Q: An exposed methionine sits amid charged residues on a helix of the target, the CRM domain of maize chloroplastic/mitochondrial CFM3.

The target is: ETITDEERFMFRKLGLRMKAFLLLGRRGVFDGTIENMHLHWKYRELVKILVKAKSFADVKRIALSLEAESGGILVSVDKVSKGYAIVVFRGKNYRRPSSLR

The starting 93-residue minibinder is: SELEKQIRRDEAAVRIVRRQFGRNGFPGYADPIAEELRELARARAAGASDGELNKIKAKLKKKYLKLYKKVKKEADDPELEELVLAFIDVVAN

Computed backbone of the complex, before any changes:
Amino acid sequence: ETITDEERFMFRKLGLRMKAFLLLGRRGVFDGTIENMHLHWKYRELVKILVKAKSFADVKRIALSLEAESGGILVSVDKVSKGYAIVVFRGKNYRRPSSLR
Amino acid sequence: SELEKQIRRDEAAVRIVRRQFGRNGFPGYADPIAEELRELARARAAGASDGELNKIKAKLKKKYLKLYKKVKKEADDPELEELVLAFIDVVAN
């Protein structure tokens, strides 16, 4: 499943203006993170995650892990005021995974 | 081309606004916004001047502000309010 470049542009702009739903520290992605993303995706198609990390490379690894583990589509990774913002889209035909409840 | 990208962005915005607001009880506000976005895309394709495009963008902004007021009054959902404001900034400015 993919999004067009034009959809990515729009999602990035919209996502960056949202309040962050989750804050991730040095431990990165863990079991509760994915469940919380799907809770948010019940009501909103975009989730914004703030990551306090020292390098873009670390944040990129976290973003790819979030995409792979959540089944979402990674929209963007952007440097922001005190860290990095990761925006992930739930997908156009989103259905909540049965394994989450 | 850059013009084609702008047209495709307007068309993407139509799909996004209908998905986000049409299903959440605001179809009377989402449909006029979608029509204005289509008008903007058509005007770009027809080679409209910046002045003509700005008039359409002004109408678009007014319609989003009506949606914002409705959401603020009735939805009890501050995150949705912020999403409407973000949409105004991205598509009408």

How do they meet?

A: Binder helices 1 and 4 cover the target's Met10, Phe11 and Leu14. Arginines on helix 1 pair with target glutamates, while acidic residues in and near helix 4 pair with target arginines. These structures and all binding outcomes are computed, not measured.

Q: Is there any binding benefit from changing the binder by Gln20Met?

A: Yes, a predicted benefit, and this becomes the parent sequence for further changes. On helix 1, glutamine's hydrogen bond to target Glu45 gives way to light contact with target Leu14 and Glu45. Binder Arg19 gains hydrogen bonds to the target backbone at Gly91 and Lys92, though it nears the target's positive Arg90. Methionine may better suit this partly hydrophobic spot.

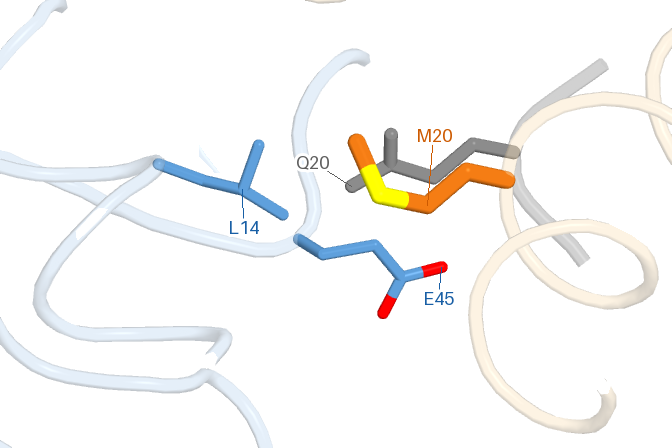
Gln20Met beside target Leu14 and Glu45, with the old side chain gray, the new orange and target residues blue. Here and below, any dashes link polar atoms that lie close in one sampled model; the description keeps to bonds found in a majority of the models.

Q: Is the Arg23Lys, Asp77Asn variant predicted to bind more strongly?

A: No, it appears comparable, so the parent sequence stays. Both are loop positions. Binder residue 23 has no steady target contact either way, while 77 trades its salt bridge to target Arg44 for a hydrogen bond.

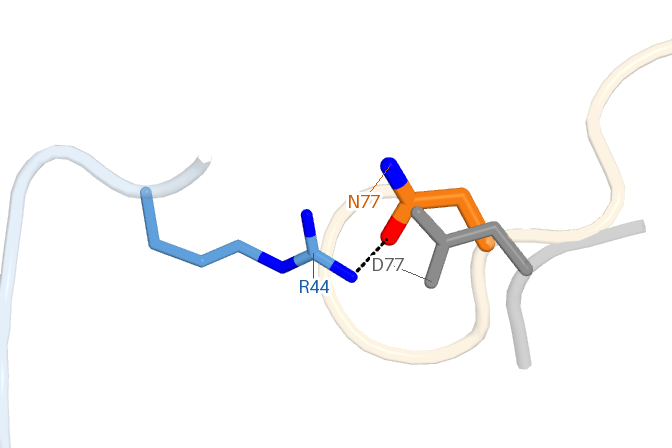
Asp77Asn beside target Arg44.

Q: Do Tyr64Leu, Asp76Lys and Glu82Leu strengthen binding?

A: Yes, predicted binding strengthens, and all three carry forward. Only binder position 82, on helix 4, reaches the target, grazing its Arg17 before and also Lys19 afterward. Binder Met20 settles against target Glu45 and Leu46, which may help, but no single change can take the credit.

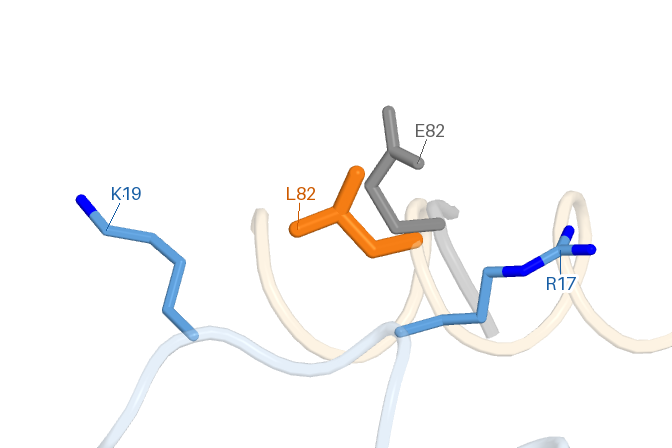
Glu82Leu beside target Arg17 and Lys19.

Q: On this parent sequence, do Arg23Lys and Asp77Asn enhance binding?

A: No, modelled binding is essentially unaltered, and the pair is dropped. The salt bridge to target Arg44 again becomes a hydrogen bond, while binder Glu79 gains contact with target Met18 and His40.

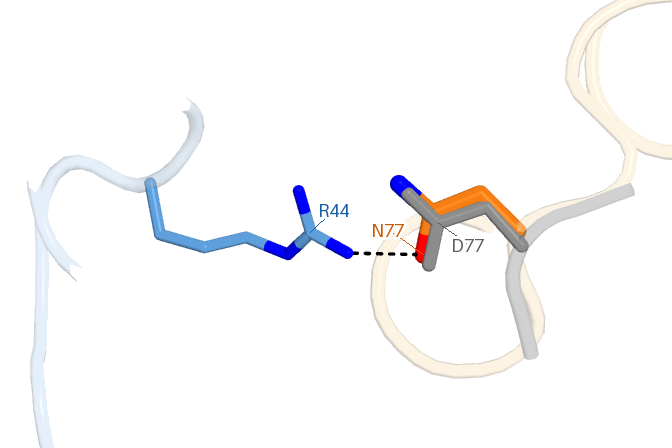
Asp77Asn near target Arg44.

Q: Do Lys59Arg, Lys66Pro and Asp77Asn do anything to binding?

A: Yes, they weaken it in the prediction. Besides the same exchange at target Arg44, binder Met20 loses target Leu14 and Leu46. Binder positions 59 and 66 lie off the interface in helix 3, but proline could disrupt that helix and unsettle the fold.

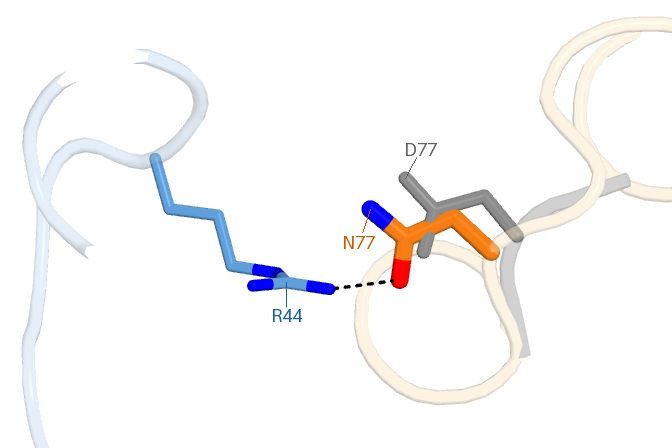
Asp77Asn with target Arg44.

Q: Following Arg23Lys and Arg44Lys, how does the binder compare with the parent sequence?

A: It is predicted to bind slightly better, and both changes are kept. Neither position (this Arg44 is the binder's own, on helix 2) steadily touches the target. Binder Glu79 gains contact with target Met18, but the cause of the improvement is unclear.

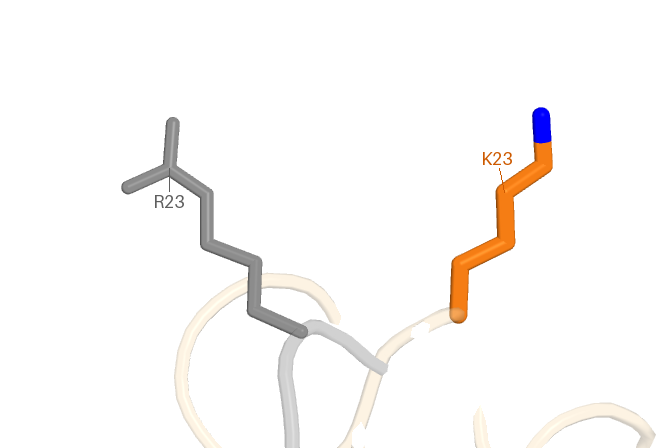
Arg23Lys, with the old binder laid onto the new pose and no target residue nearby.

Q: Any benefit from Arg8His, Arg9Trp and Asp89Thr?

A: None, they are a large predicted liability. In the parent sequence, Arg8 and Asp89 form salt bridges to target Glu6 and Arg17, and Arg9 rests on target Glu6 and Phe9. The variant cannot be placed reliably, so lost charge pairing is only a plausible cause.

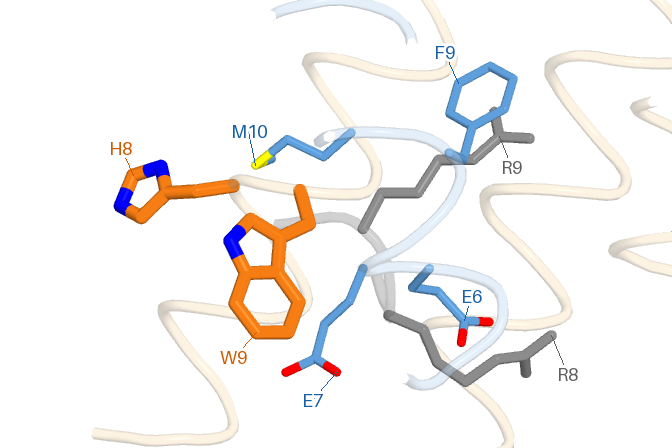
Arg9Trp and Arg8His with target Glu6, Glu7, Phe9 and Met10.

Q: Is the Leu37Tyr, Arg38Gln variant predicted to bind more strongly?

A: No, it appears to bind more weakly. Neither helix 2 position holds the target before or after. Binder Val90 loses target Lys13, suggesting an indirect effect.

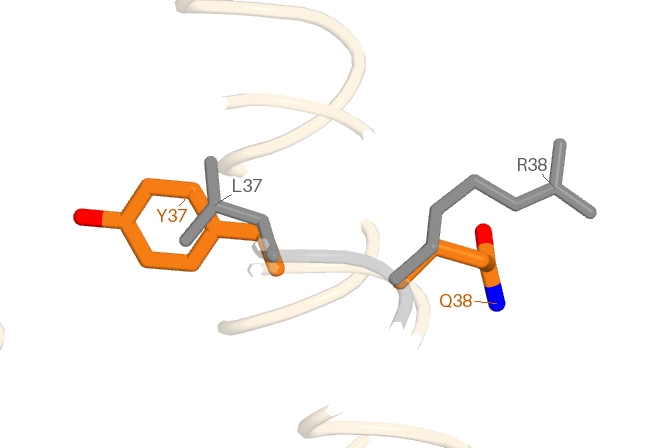
Leu37Tyr and Arg38Gln, with no target residue nearby.

Q: Do Arg8Tyr, Leu82Asp and Ala86Gln strengthen binding?

A: No, computed binding gets far weaker. Binder Tyr8 still touches target Glu6 but cannot form the salt bridge, and binder Arg19 loses its hydrogen bond to target Gly91. Binder Gln86 reaches beyond target Arg17 to Lys13 and Leu14, possibly crowding a place where alanine fits.

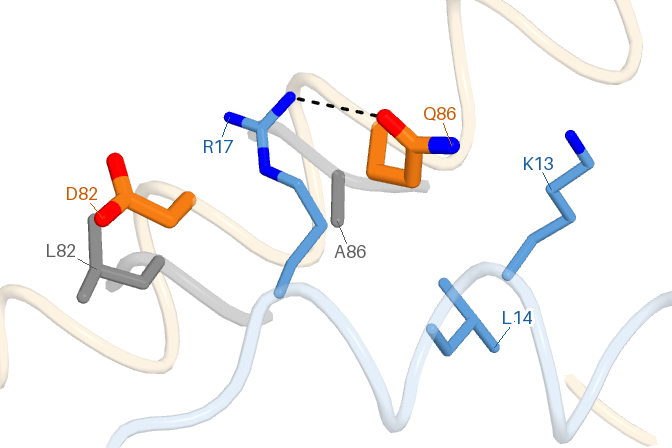
Ala86Gln and Leu82Asp beside target Lys13, Leu14 and Arg17.

Q: Does the Glu52Ala variant enhance binding?

A: No, predicted binding is about the same, and it isn't kept. This helix 3 position lies outside the interface. The salt bridge from binder Arg8 to target Glu6 disappears without evident cost.

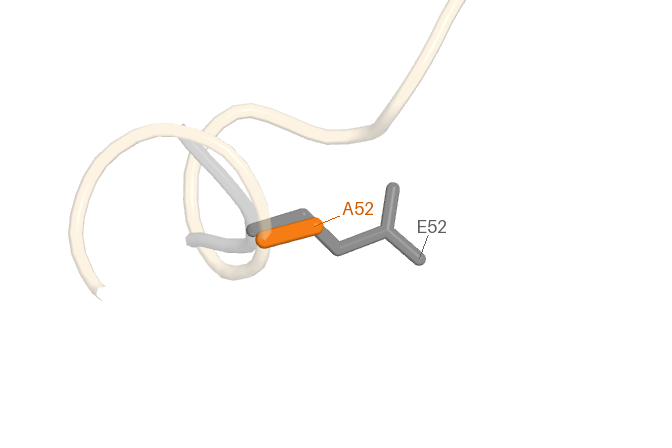
Glu52Ala, with no target residue nearby.

Q: Do Arg8Asn and Ala13Trp affect binding at all?

A: Yes, they greatly weaken predicted binding, leaving no trustworthy bound structure. On helix 1, asparagine removes the charge facing target Glu6, and tryptophan may be too bulky where alanine just brushes target Met10.

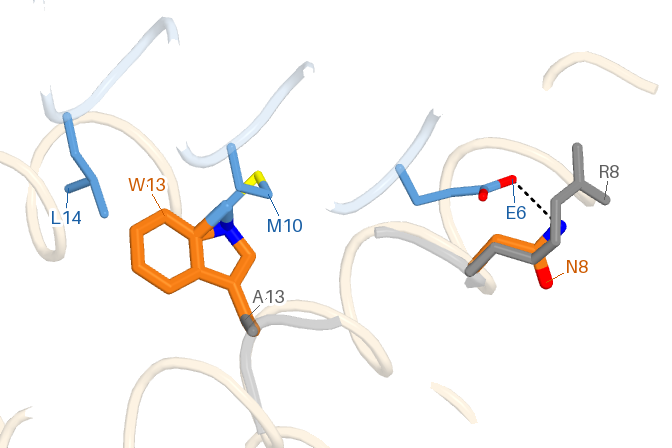
Arg8Asn and Ala13Trp with target Glu6, Met10 and Leu14.

Q: After Arg15Val and Glu79Ile, how does the binder compare?

A: It is expected to bind far worse than the parent sequence. Valine only grazes target Glu7 and isoleucine leans on target Arg44, where both original residues form salt bridges. Those charged partners may be poorly served by aliphatic side chains.

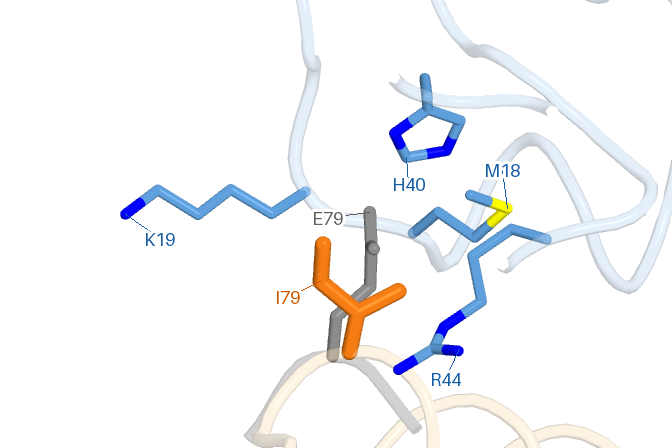
Glu79Ile beside target Met18, Lys19, His40 and Arg44.

Q: Any benefit from Ala12Thr, Arg19Tyr and Met20Phe?

A: None, the predicted loss is large. These helix 1 positions keep most contacts, but tyrosine forfeits the salt bridge to target Glu45, and binder Glu79 loses its bridge to target Arg44. Lost charge pairing or added bulk could be responsible.

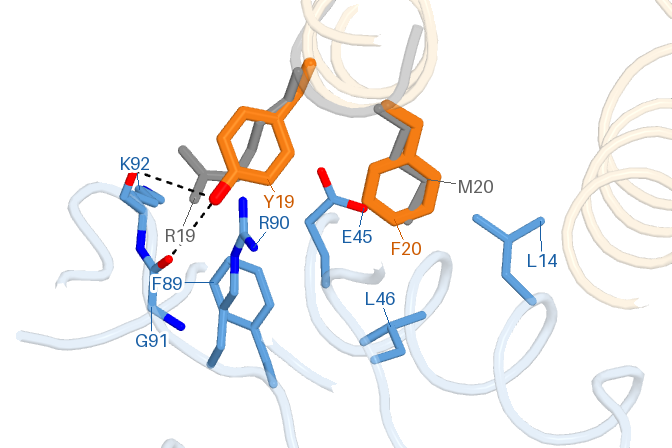
Arg19Tyr and Met20Phe beside target Leu14, Glu45, Leu46 and Phe89 through Lys92.

Q: Is Asp77Asn alone predicted to bind more strongly?

A: No, it appears slightly weaker. A hydrogen bond again replaces the salt bridge to target Arg44. Given the neutral results alongside Arg23Lys, the charge probably helps only modestly.

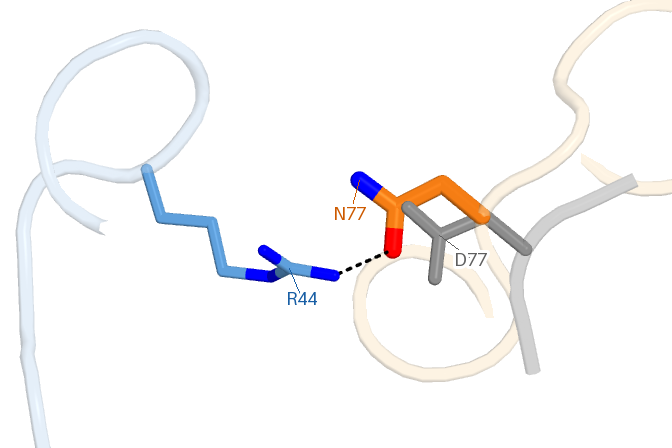
Asp77Asn next to target Arg44.

Q: Does Glu36Trp strengthen binding?

A: No, modelled binding stays about the same, and the parent sequence stands. Neither side chain engages the target from this helix 2 position.

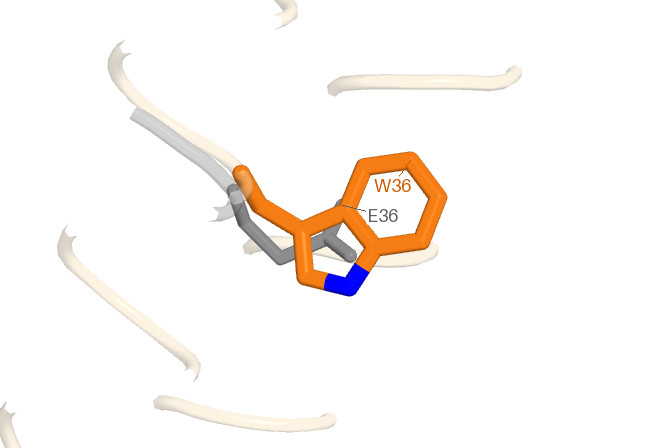
Glu36Trp, with no target residue nearby.

Q: Does the Arg15Trp variant enhance binding?

A: No, predicted binding is comparable, so it isn't adopted. The salt bridge to target Glu7 becomes a hydrogen bond, and the ring lies against target Phe11, Phe89 and Lys92. Those contacts may compensate in a way valine cannot.

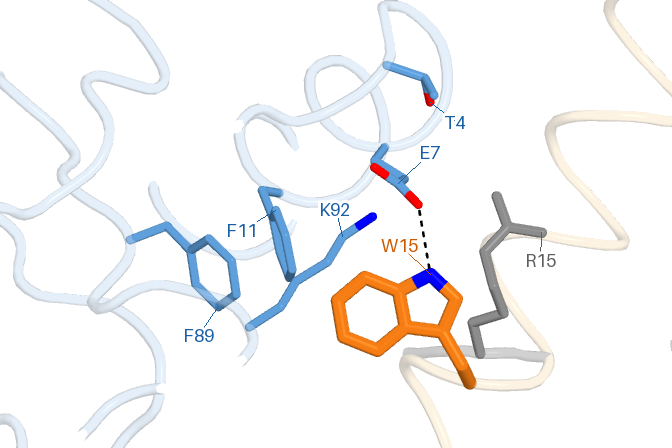
Arg15Trp beside target Thr4, Glu7, Phe11, Phe89 and Lys92.

Q: Do Arg19His, Phe87Trp and Val90Gln do anything to binding?

A: Yes, they sharply weaken it in the prediction, and no dependable complex emerges. In the parent sequence, Arg19 holds target Glu45 and nearby backbone, Phe87 covers target Leu14, and Val90 meets target Met10 and Lys13. Disturbing any of these might matter.

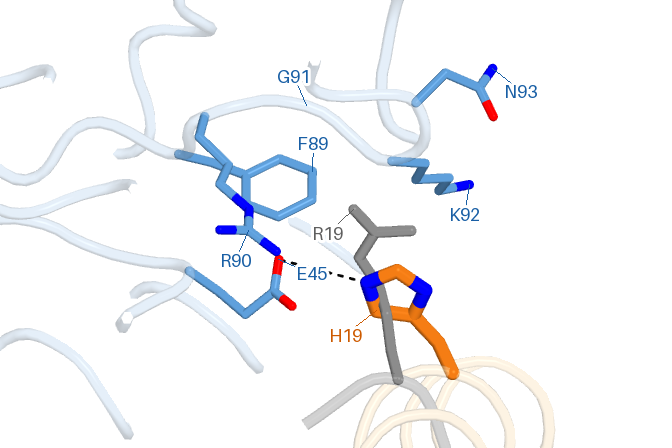
Arg19His with target Glu45 and Phe89 through Asn93.

Q: Following Ala12Arg, how does the binder compare?

A: It is predicted to bind far worse, with no reliable placement. Alanine sits against target Glu6 and Glu7. Arginine complements their charge but probably has no room.

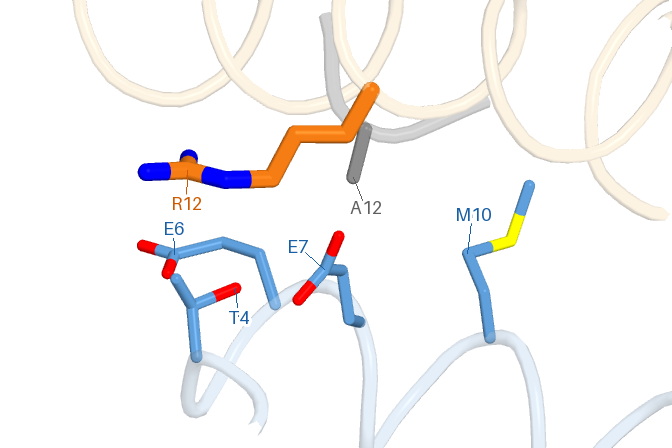
Ala12Arg with target Thr4, Glu6, Glu7 and Met10.

Q: Any benefit from Arg9Lys?

A: No predicted benefit and no harm, so the parent sequence remains. Contact shifts from target Glu6 and Phe9 to Met10, suggesting that either long, positive side chain serves here on helix 1.

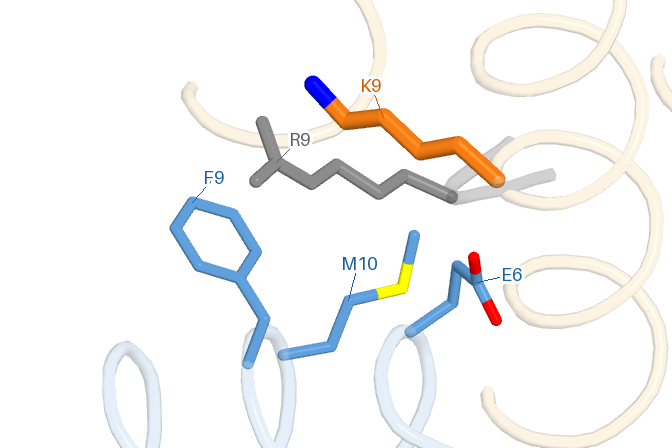
Arg9Lys beside target Glu6, Phe9 and Met10.

Q: Which design comes out best?

A: The one carrying Gln20Met, Arg23Lys, Arg44Lys, Tyr64Leu, Asp76Lys and Glu82Leu. It is predicted to bind far better than the start, with moderate confidence in its interface.

Its sequence is: SELEKQIRRDEAAVRIVRRMFGKNGFPGYADPIAEELRELARAKAAGASDGELNKIKAKLKKKLLKLYKKVKKEAKDPELELLVLAFIDVVAN

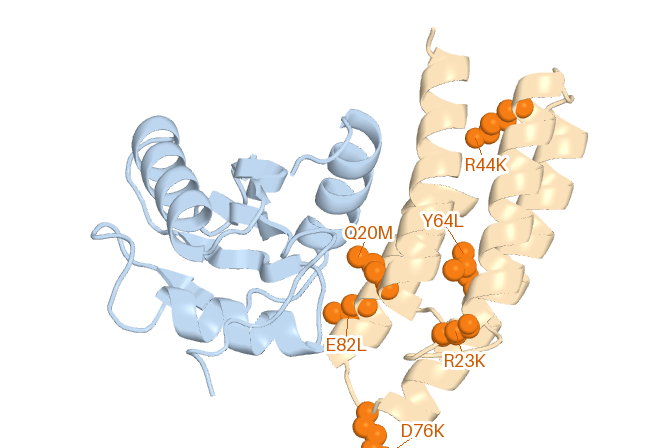
The whole final complex, with the target pale blue, the binder pale orange and side chains that differ from the start as orange spheres.

Q: What does this target want from a binder?

A: The predictions favor a hydrophobic center ringed by complementary charges. Binder Ile16, Met20, Leu83, Phe87 and Val90 cover the target's Met10, Phe11, Leu14, Met18 and Leu46, though only Met20's benefit is shown in isolation. Binder Arg8, Arg15 and Arg19 pair with target Glu6, Glu7 and Glu45, while binder Asp77 and Glu79 face target Arg44 and binder Asp89 faces target Arg17. The binder tolerates lysine at 9 and tryptophan at 15.

They also favor keeping binder position 12 small. Less certainly, because those changes come in groups, they argue against bulk at 13 and 86, proline within helix 3, and removing several interface charges at once.